The target was chorismate mutase from Streptomyces.

Target sequence: MSAALDVAAPVTQAPQPVPASAGEQEVRARLAELDGQIITMVLRRAELARYDQSSRRLSGLPASELAWENAVLGRYADALGRQGADIGRALLTLSRLPPPYPSAGRGPSRAE

Starting binder sequence: SVNLSEEEREVLREFGRLPERSPSAREGRAWYLRRAREQGLSDQETAELLVVFARIYLRAAAQ

Predicted structure:
């Protein structure tokens, strides 16, 4: 999968979007407000999800399980339809703890 | 090999037809199989959970 994104944008000011009407400007402002609320909830969910994964790992449990992830996906798909499953998948990806690495003397000796 | 009921096999067959018409379903399946590998699931566990995943996508696609 290619991750090479070109971000060498000029420093000069980019053109601003121009709303078609005052009514469109109002709708766009309300959408931006909702987007801010959605982003806040996503970040809160991610923080709690990572806390749960850390806590589970400390208790000797898998940090996250596909059975639980399926429940999350089902919740989003049932509420939002086809794109809901995609949204749920993105939220799970965004909030995943990385796997533990064998760098502090615990990893390679896992085979005991 | 895995042990699934005929209904479960039909679910997976129907889900397999989605990627040709749904890039989202293709990406979802690839993501799911990667997650199963990362968790060290057996083929049987992976198949059983994939049936659940497939039903979610098929149900959502019918909406």
């Amino acid at each position: 999968m290619s991750a090479a994104l070109d971000v060498a944008a000029p420093v000069t000011q980019a053109p601003q979007p121009v709303p078609a009407s005052a009514g469109e400007q109002e709708v766009r402002a309300r959408l931006a407000e909702l987007d801010g609320q959605i982003i806040t909830m996503v970040l809160r969910r991610a923080e709690l999800a990572r806390y749960d994964q850390s806590s589970r790992r400390l208790s000797g449990l898998p940090a996250s399980e596909l059975a639980w992830e399926n429940a999350v996906l089902g919740r989003y798909a049932d509420a939002l339809g086809r794109q809901g499953a995609d949204i749920g998948r993105a939220l799970l990806t965004l909030s995943r703890l990385p796997p533990p690495y064998p760098s502090a003397g615990r990893g390679p000796s896992r085979a005991e | 090999s895995v042990n699934l009921s005929e209904e479960e096999r039909e679910v997976l067959r129907e889900f397999g037809r989605l990627p040709e018409r749904s890039p989202s379903a293709r990406e979802g399946r690839a993501w799911y199989l990667r997650r199963a590998r990362e968790q060290g699931l057996s083929d049987q566990e992976t198949a059983e959970l994939l049936v659940v995943f497939a039903r979610i996508y098929l149900r959502a696609a019918a909406q």

All structures and binding effects described here were computed, so however plausible they seem, they remain unmeasured predictions.

## Round 1: Y32->L

Y32->L, in the binder's second helix, was predicted to improve binding and became the reference. The tyrosine had packed against target L66 and hydrogen-bonded to target N70; leucine kept only the packing. Binder W31 gained contact with target L66 and E69, and binder E27 formed a salt bridge with target R89, while binder E38 lost its bridge to target R96. The smaller side chain may have let the helix settle more snugly.

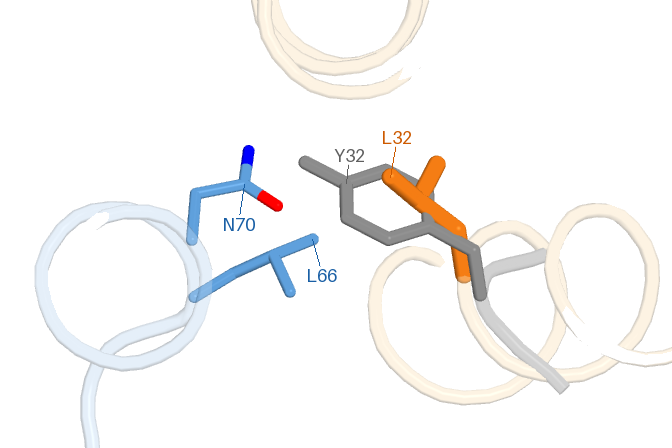
Y32->L beside target L66 and N70, with the old side chain gray, the new one orange and target residues blue. These views use one predicted model apiece and draw its polar contacts as dashes; a bond that most other predictions lack is treated as absent in the text.

## Round 2: L49->W and A60->W

Together, L49->W and A60->W in the third helix were predicted to impair binding severely, and both were discarded. Binder L49 had rested against target L66 and A67, and binder A60 against target G81 and R82. With the tryptophans, the binder could not be placed reliably. One or both sites probably lacked room for so large a ring.

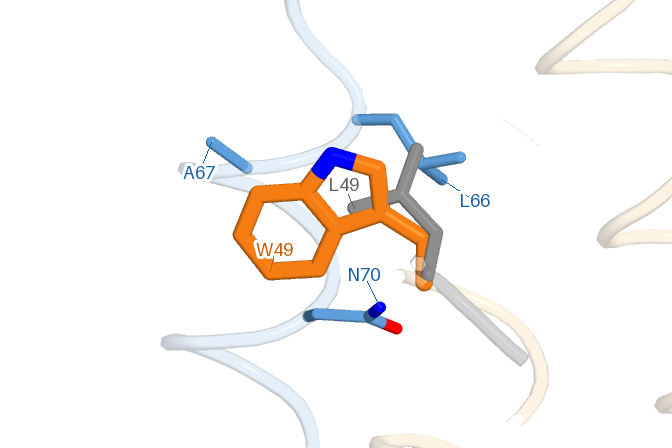
L49->W with target L66, A67 and N70.

## Round 3: A60->S

A60->S was predicted to leave binding essentially unchanged, so the reference stood. Like alanine, serine lay against target G81 and R82, and binder Y57 gained a backbone hydrogen bond to that arginine. A small side chain appeared to fit here whether polar or not.

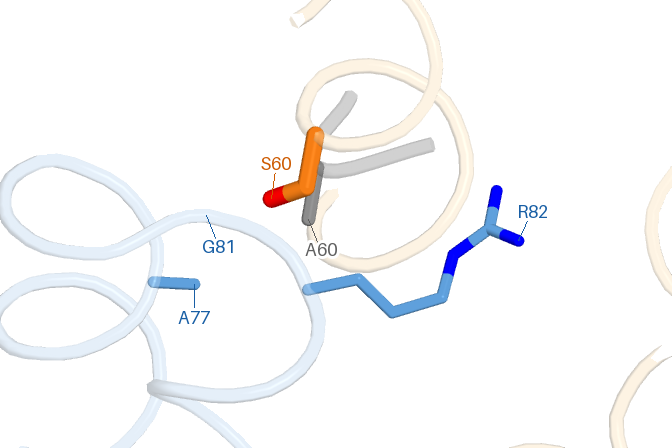
A60->S with target A77, G81 and R82.

## Round 4: E38->D

Predicted binding was about the same with E38->D, in the second helix, and the edit was dropped. Neither acid held a steady contact with the target, so shortening the side chain while keeping its charge had little to disturb.

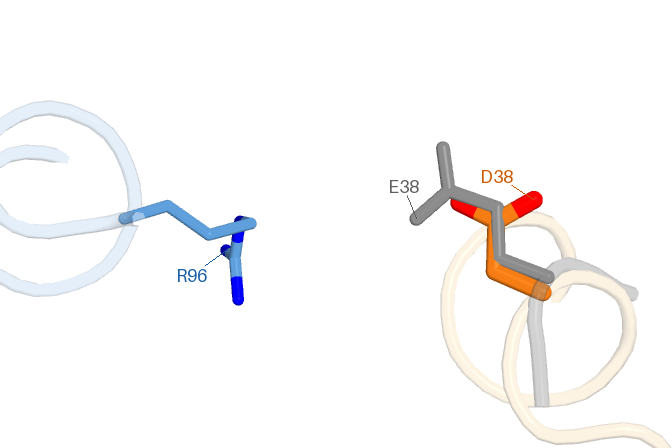
E38->D near target R96.

## Round 5: L49->Q

With L49->Q, binding was predicted to improve, giving a new reference. Glutamine preserved leucine's packing on target L66 and A67 and the backbone hydrogen bond to target N70, and added a side-chain hydrogen bond to the same asparagine. Its slim stem and amide tip probably suited this partly polar patch. Elsewhere, binder E38 regained target R96 and binder Q39 bonded to target E69, although binder W31 and R35 each gave up some packing.

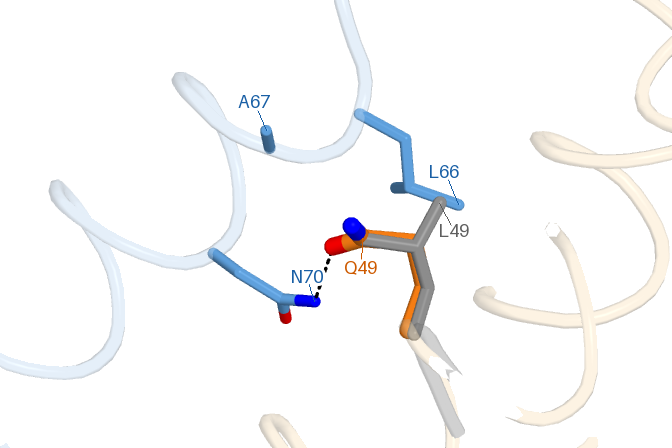
L49->Q with target L66, A67 and N70.

## Round 6: W31->Y and F53->A

W31->Y in the second helix and F53->A in the third made no clear difference to predicted binding, and neither was kept. Binder W31 had packed on target L66, L73, R89 and L92. Tyrosine retained the last two and hydrogen-bonded to target E69 and R96. Binder F53 had leaned on target L73, whereas alanine only grazed target N70. New polar contacts may have offset the lost packing, but the edits could not be judged separately.

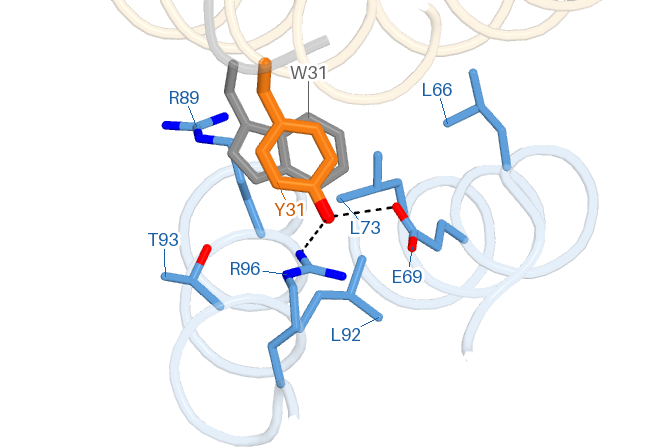
W31->Y among target L66, E69, L73, R89, L92, T93 and R96.

## Round 7: Q39->Y

Q39->Y, at the end of the second helix, was predicted to be neutral for binding and was set aside. Glutamine had packed on target E65 and L66 and hydrogen-bonded to E69 and the L66 backbone. Tyrosine gave up the backbone bond but spread its packing to target A63 and E69, while binder W31 lost touch with target L66. The exchange appeared roughly even.

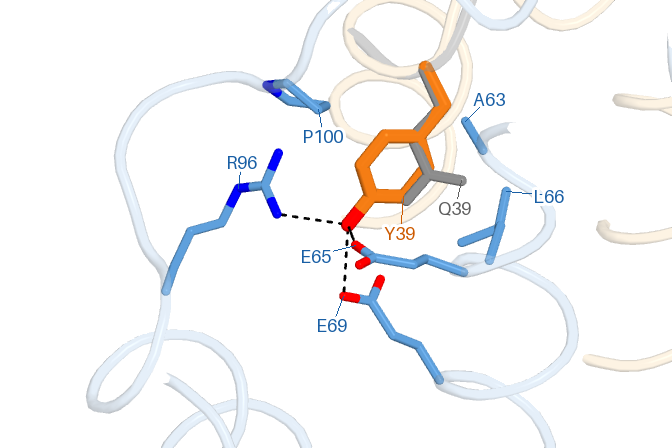
Q39->Y, with the old binder laid onto the new pose, near target A63, E65, L66, E69, R96 and P100.

## Round 8: Q39->Y and F53->T

Pairing Q39->Y with F53->T was predicted to improve binding, and both entered the reference. Binder Y39 covered target P62, E65, L66 and E69 and kept the hydrogen bond to E69. At binder position 53, packing on target L73 gave way to a hydrogen bond with target N70, which suited threonine's short reach and hydroxyl. Binder Y57 lost its bond to target D86. Since Q39->Y alone had been neutral, threonine probably made the difference, though it may have needed the tyrosine.

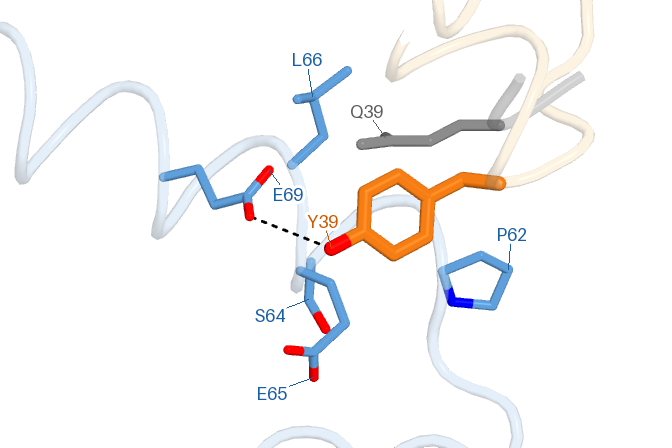
Q39->Y with target P62, S64, E65, L66 and E69.

## Round 9: L32->P and A61->V

The combination of L32->P and A61->V was predicted to impair binding and was rejected. Proline scarcely reached target L66, where leucine had packed, and binder E27 lost its salt bridge to target R89. Valine, near the end of the third helix, brushed target R82, where alanine had had no steady contact. Proline's tendency to distort helices made it the likelier cause, though it was not tried alone.

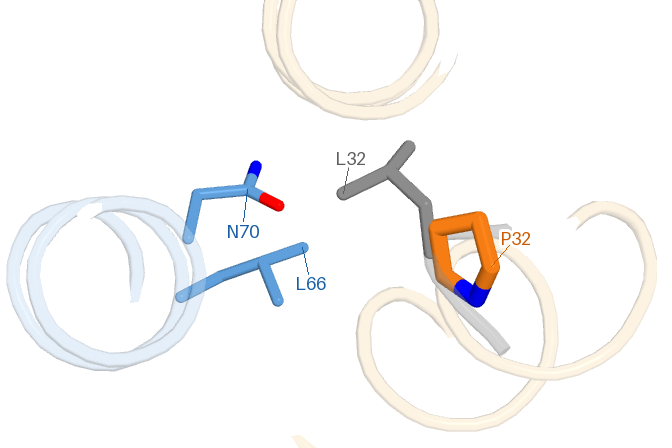
L32->P beside target L66 and N70.

## Round 10: P19->A and R34->E

P19->A in the first helix and R34->E in the second were predicted to improve binding, and the pair was carried forward. Neither position touched the target steadily before or after, and binder A60 lost its packing on target R82, so contacts did not explain the gain. Alanine may have steadied its helix, or the charge reversal may have suited an arginine-rich target surface.

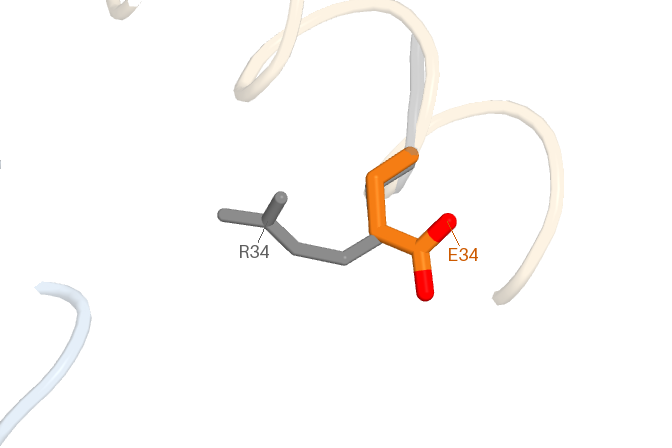
R34->E, with no target residue close enough to be drawn.

## Round 11: R35->L and E45->Q

Binding was predicted to suffer from R35->L in the second helix and E45->Q in the third, so the reference stayed. Binder R35 had formed a salt bridge with target E69, despite lying near the like-charged target R96. Leucine packed on target L66 and R96 but could not pair with the acid. Glutamine at binder position 45 also loosened the glutamate's contact with target A63. Losing the salt bridge was a plausible cause, though not an isolated one.

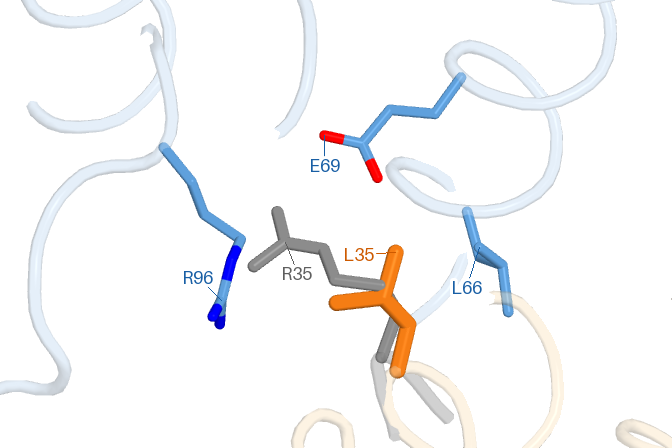
R35->L with target L66, E69 and R96.

## Round 12: Y39->Q and T53->Q

Y39->Q, combined with T53->Q, was predicted to impair binding, and neither was retained. Glutamine at binder position 39 restored the bond to the target L66 backbone but no longer reached target P62. At position 53, it only skimmed target N70 and L73, without threonine's hydrogen bond. Binder L41 and E45 also came away from target A63. Being polar was apparently not enough at position 53, where length may have mattered too.

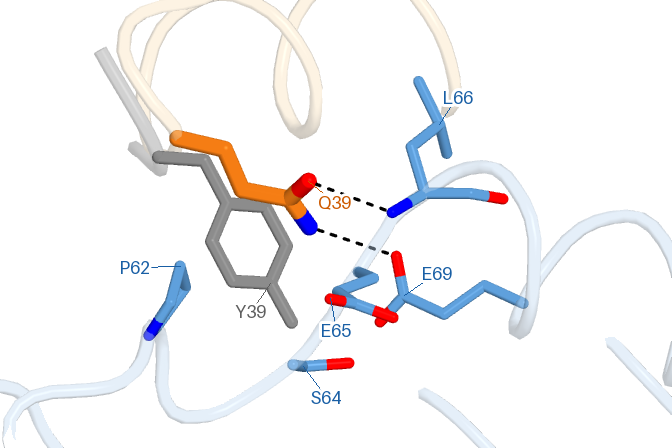
Y39->Q with target P62, S64, E65, L66 and E69.

## Round 13: A36->Q and Y57->L

A large loss of binding was predicted for A36->Q in the second helix with Y57->L in the third, and both were dropped. Binder A36 had made only light contact with target L66, while binder Y57 had packed on target A85 and, in this reference, hydrogen-bonded to target R89. The edited binder had no dependable placement. Glutamine may have crowded the interface, or leucine may have lacked tyrosine's reach and hydroxyl.

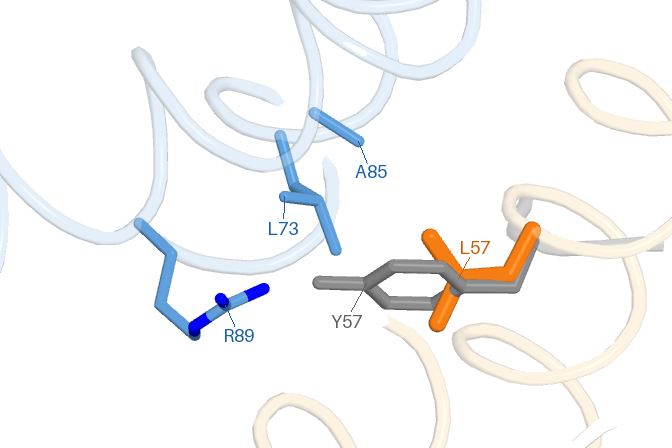
Y57->L with target L73, A85 and R89.

## Round 14: W31->S

On its own, W31->S was predicted to impair binding and was not adopted. The tryptophan had lain across target E69, R89 and L92, whereas serine made only glancing contact with R89. The salt bridge from binder E38 to target R96 also disappeared. This patch seemed to need a broad ring, consistent with tyrosine being tolerated in round 6.

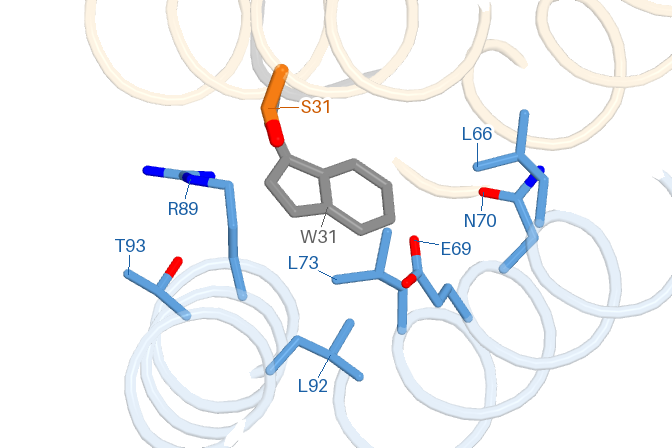
W31->S among target L66, E69, N70, L73, R89, L92 and T93.

## Round 15: I56->V

I56->V, in the third helix, was predicted to impair binding, leaving the reference in place. Valine packed on target L73 and G74 as isoleucine had, but binder Y39 and L41 lost target P62, and binder E45 lost target A63. Glycine leaves a hollow on a helix surface, and the shorter valine may have filled it less well, shifting the binder.

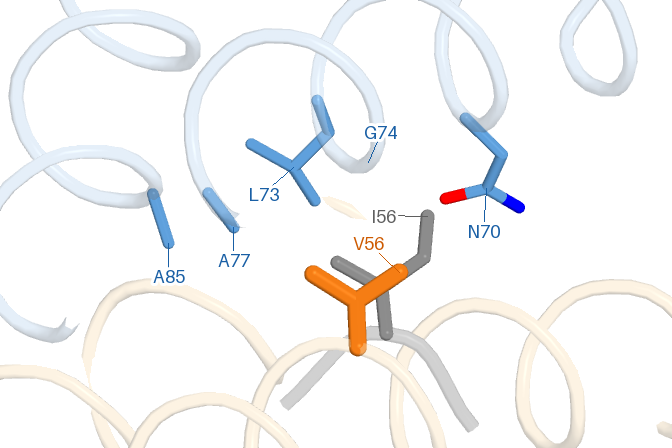
I56->V with target N70, L73, G74, A77 and A85.

## Round 16: Y39->L and Y57->T

Y39->L and Y57->T were predicted to impair binding sharply and were discarded. Leucine packed on target S64 and L66 but lost tyrosine's contacts with target P62, E65 and E69. Threonine held no steady contact where binder Y57 had met target A85 and R89. Both designs lacking Y57 fared very poorly, suggesting it was an anchor, although each carried another edit.

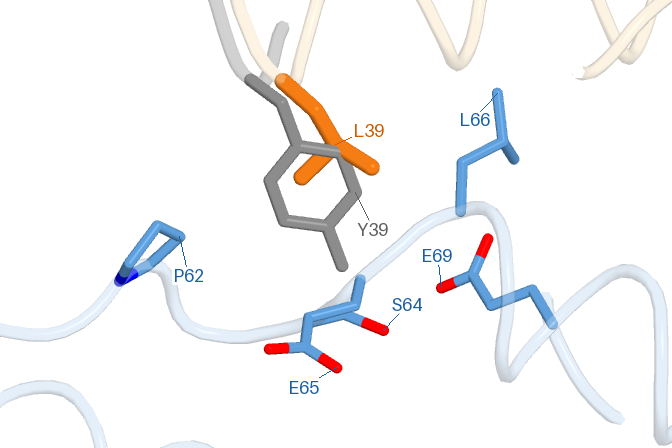
Y39->L with target P62, S64, E65, L66 and E69.

## The final design and what the target favored

The best design came from round 10 and combined P19->A, Y32->L, R34->E, Q39->Y, L49->Q and F53->T. It was predicted to bind far better than the starting design, with a confidently modelled interface.

Final binder sequence: SVNLSEEEREVLREFGRLAERSPSAREGRAWLLERAREYGLSDQETAEQLVVTARIYLRAAAQ

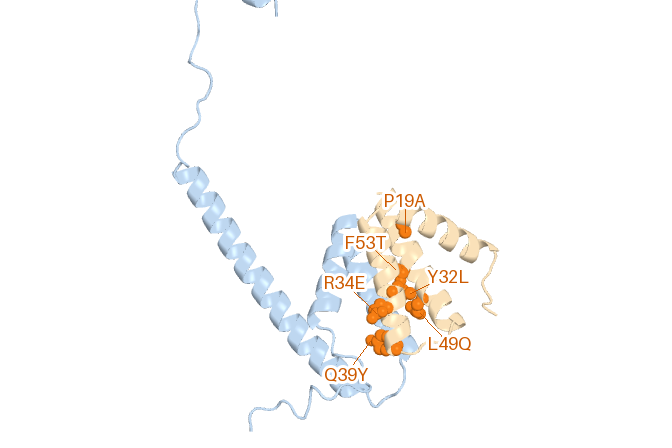
The whole final complex, with the target pale blue, the binder pale orange and side chains that differ from the start as orange spheres.

The predictions favored an interface carried by the binder's second and third helices. Packing came from a large aromatic at binder position 31 against target R89 and L92, leucine at 32 on target L66, and isoleucine at 56 over target L73 and G74. Tyrosines at binder positions 39 and 57 combined packing with hydrogen bonds to target E69 and R89 respectively, though glutamine had served equally at 39 before round 8.

Target N70 was best served by hydrogen-bonding partners of suitable length: glutamine at binder position 49 and threonine at 53. Salt bridges joined binder E27, R35, E38 and R59 to target R89, E69, R96 and D78 respectively, and binder position 60 accepted either alanine or serine.

The predictions argued most directly against serine at binder position 31 and valine at 56. Paired edits also cautioned against replacing binder Y57 or R35, putting proline at 32 or glutamine at 53, and adding bulk at 36, 49 or 60.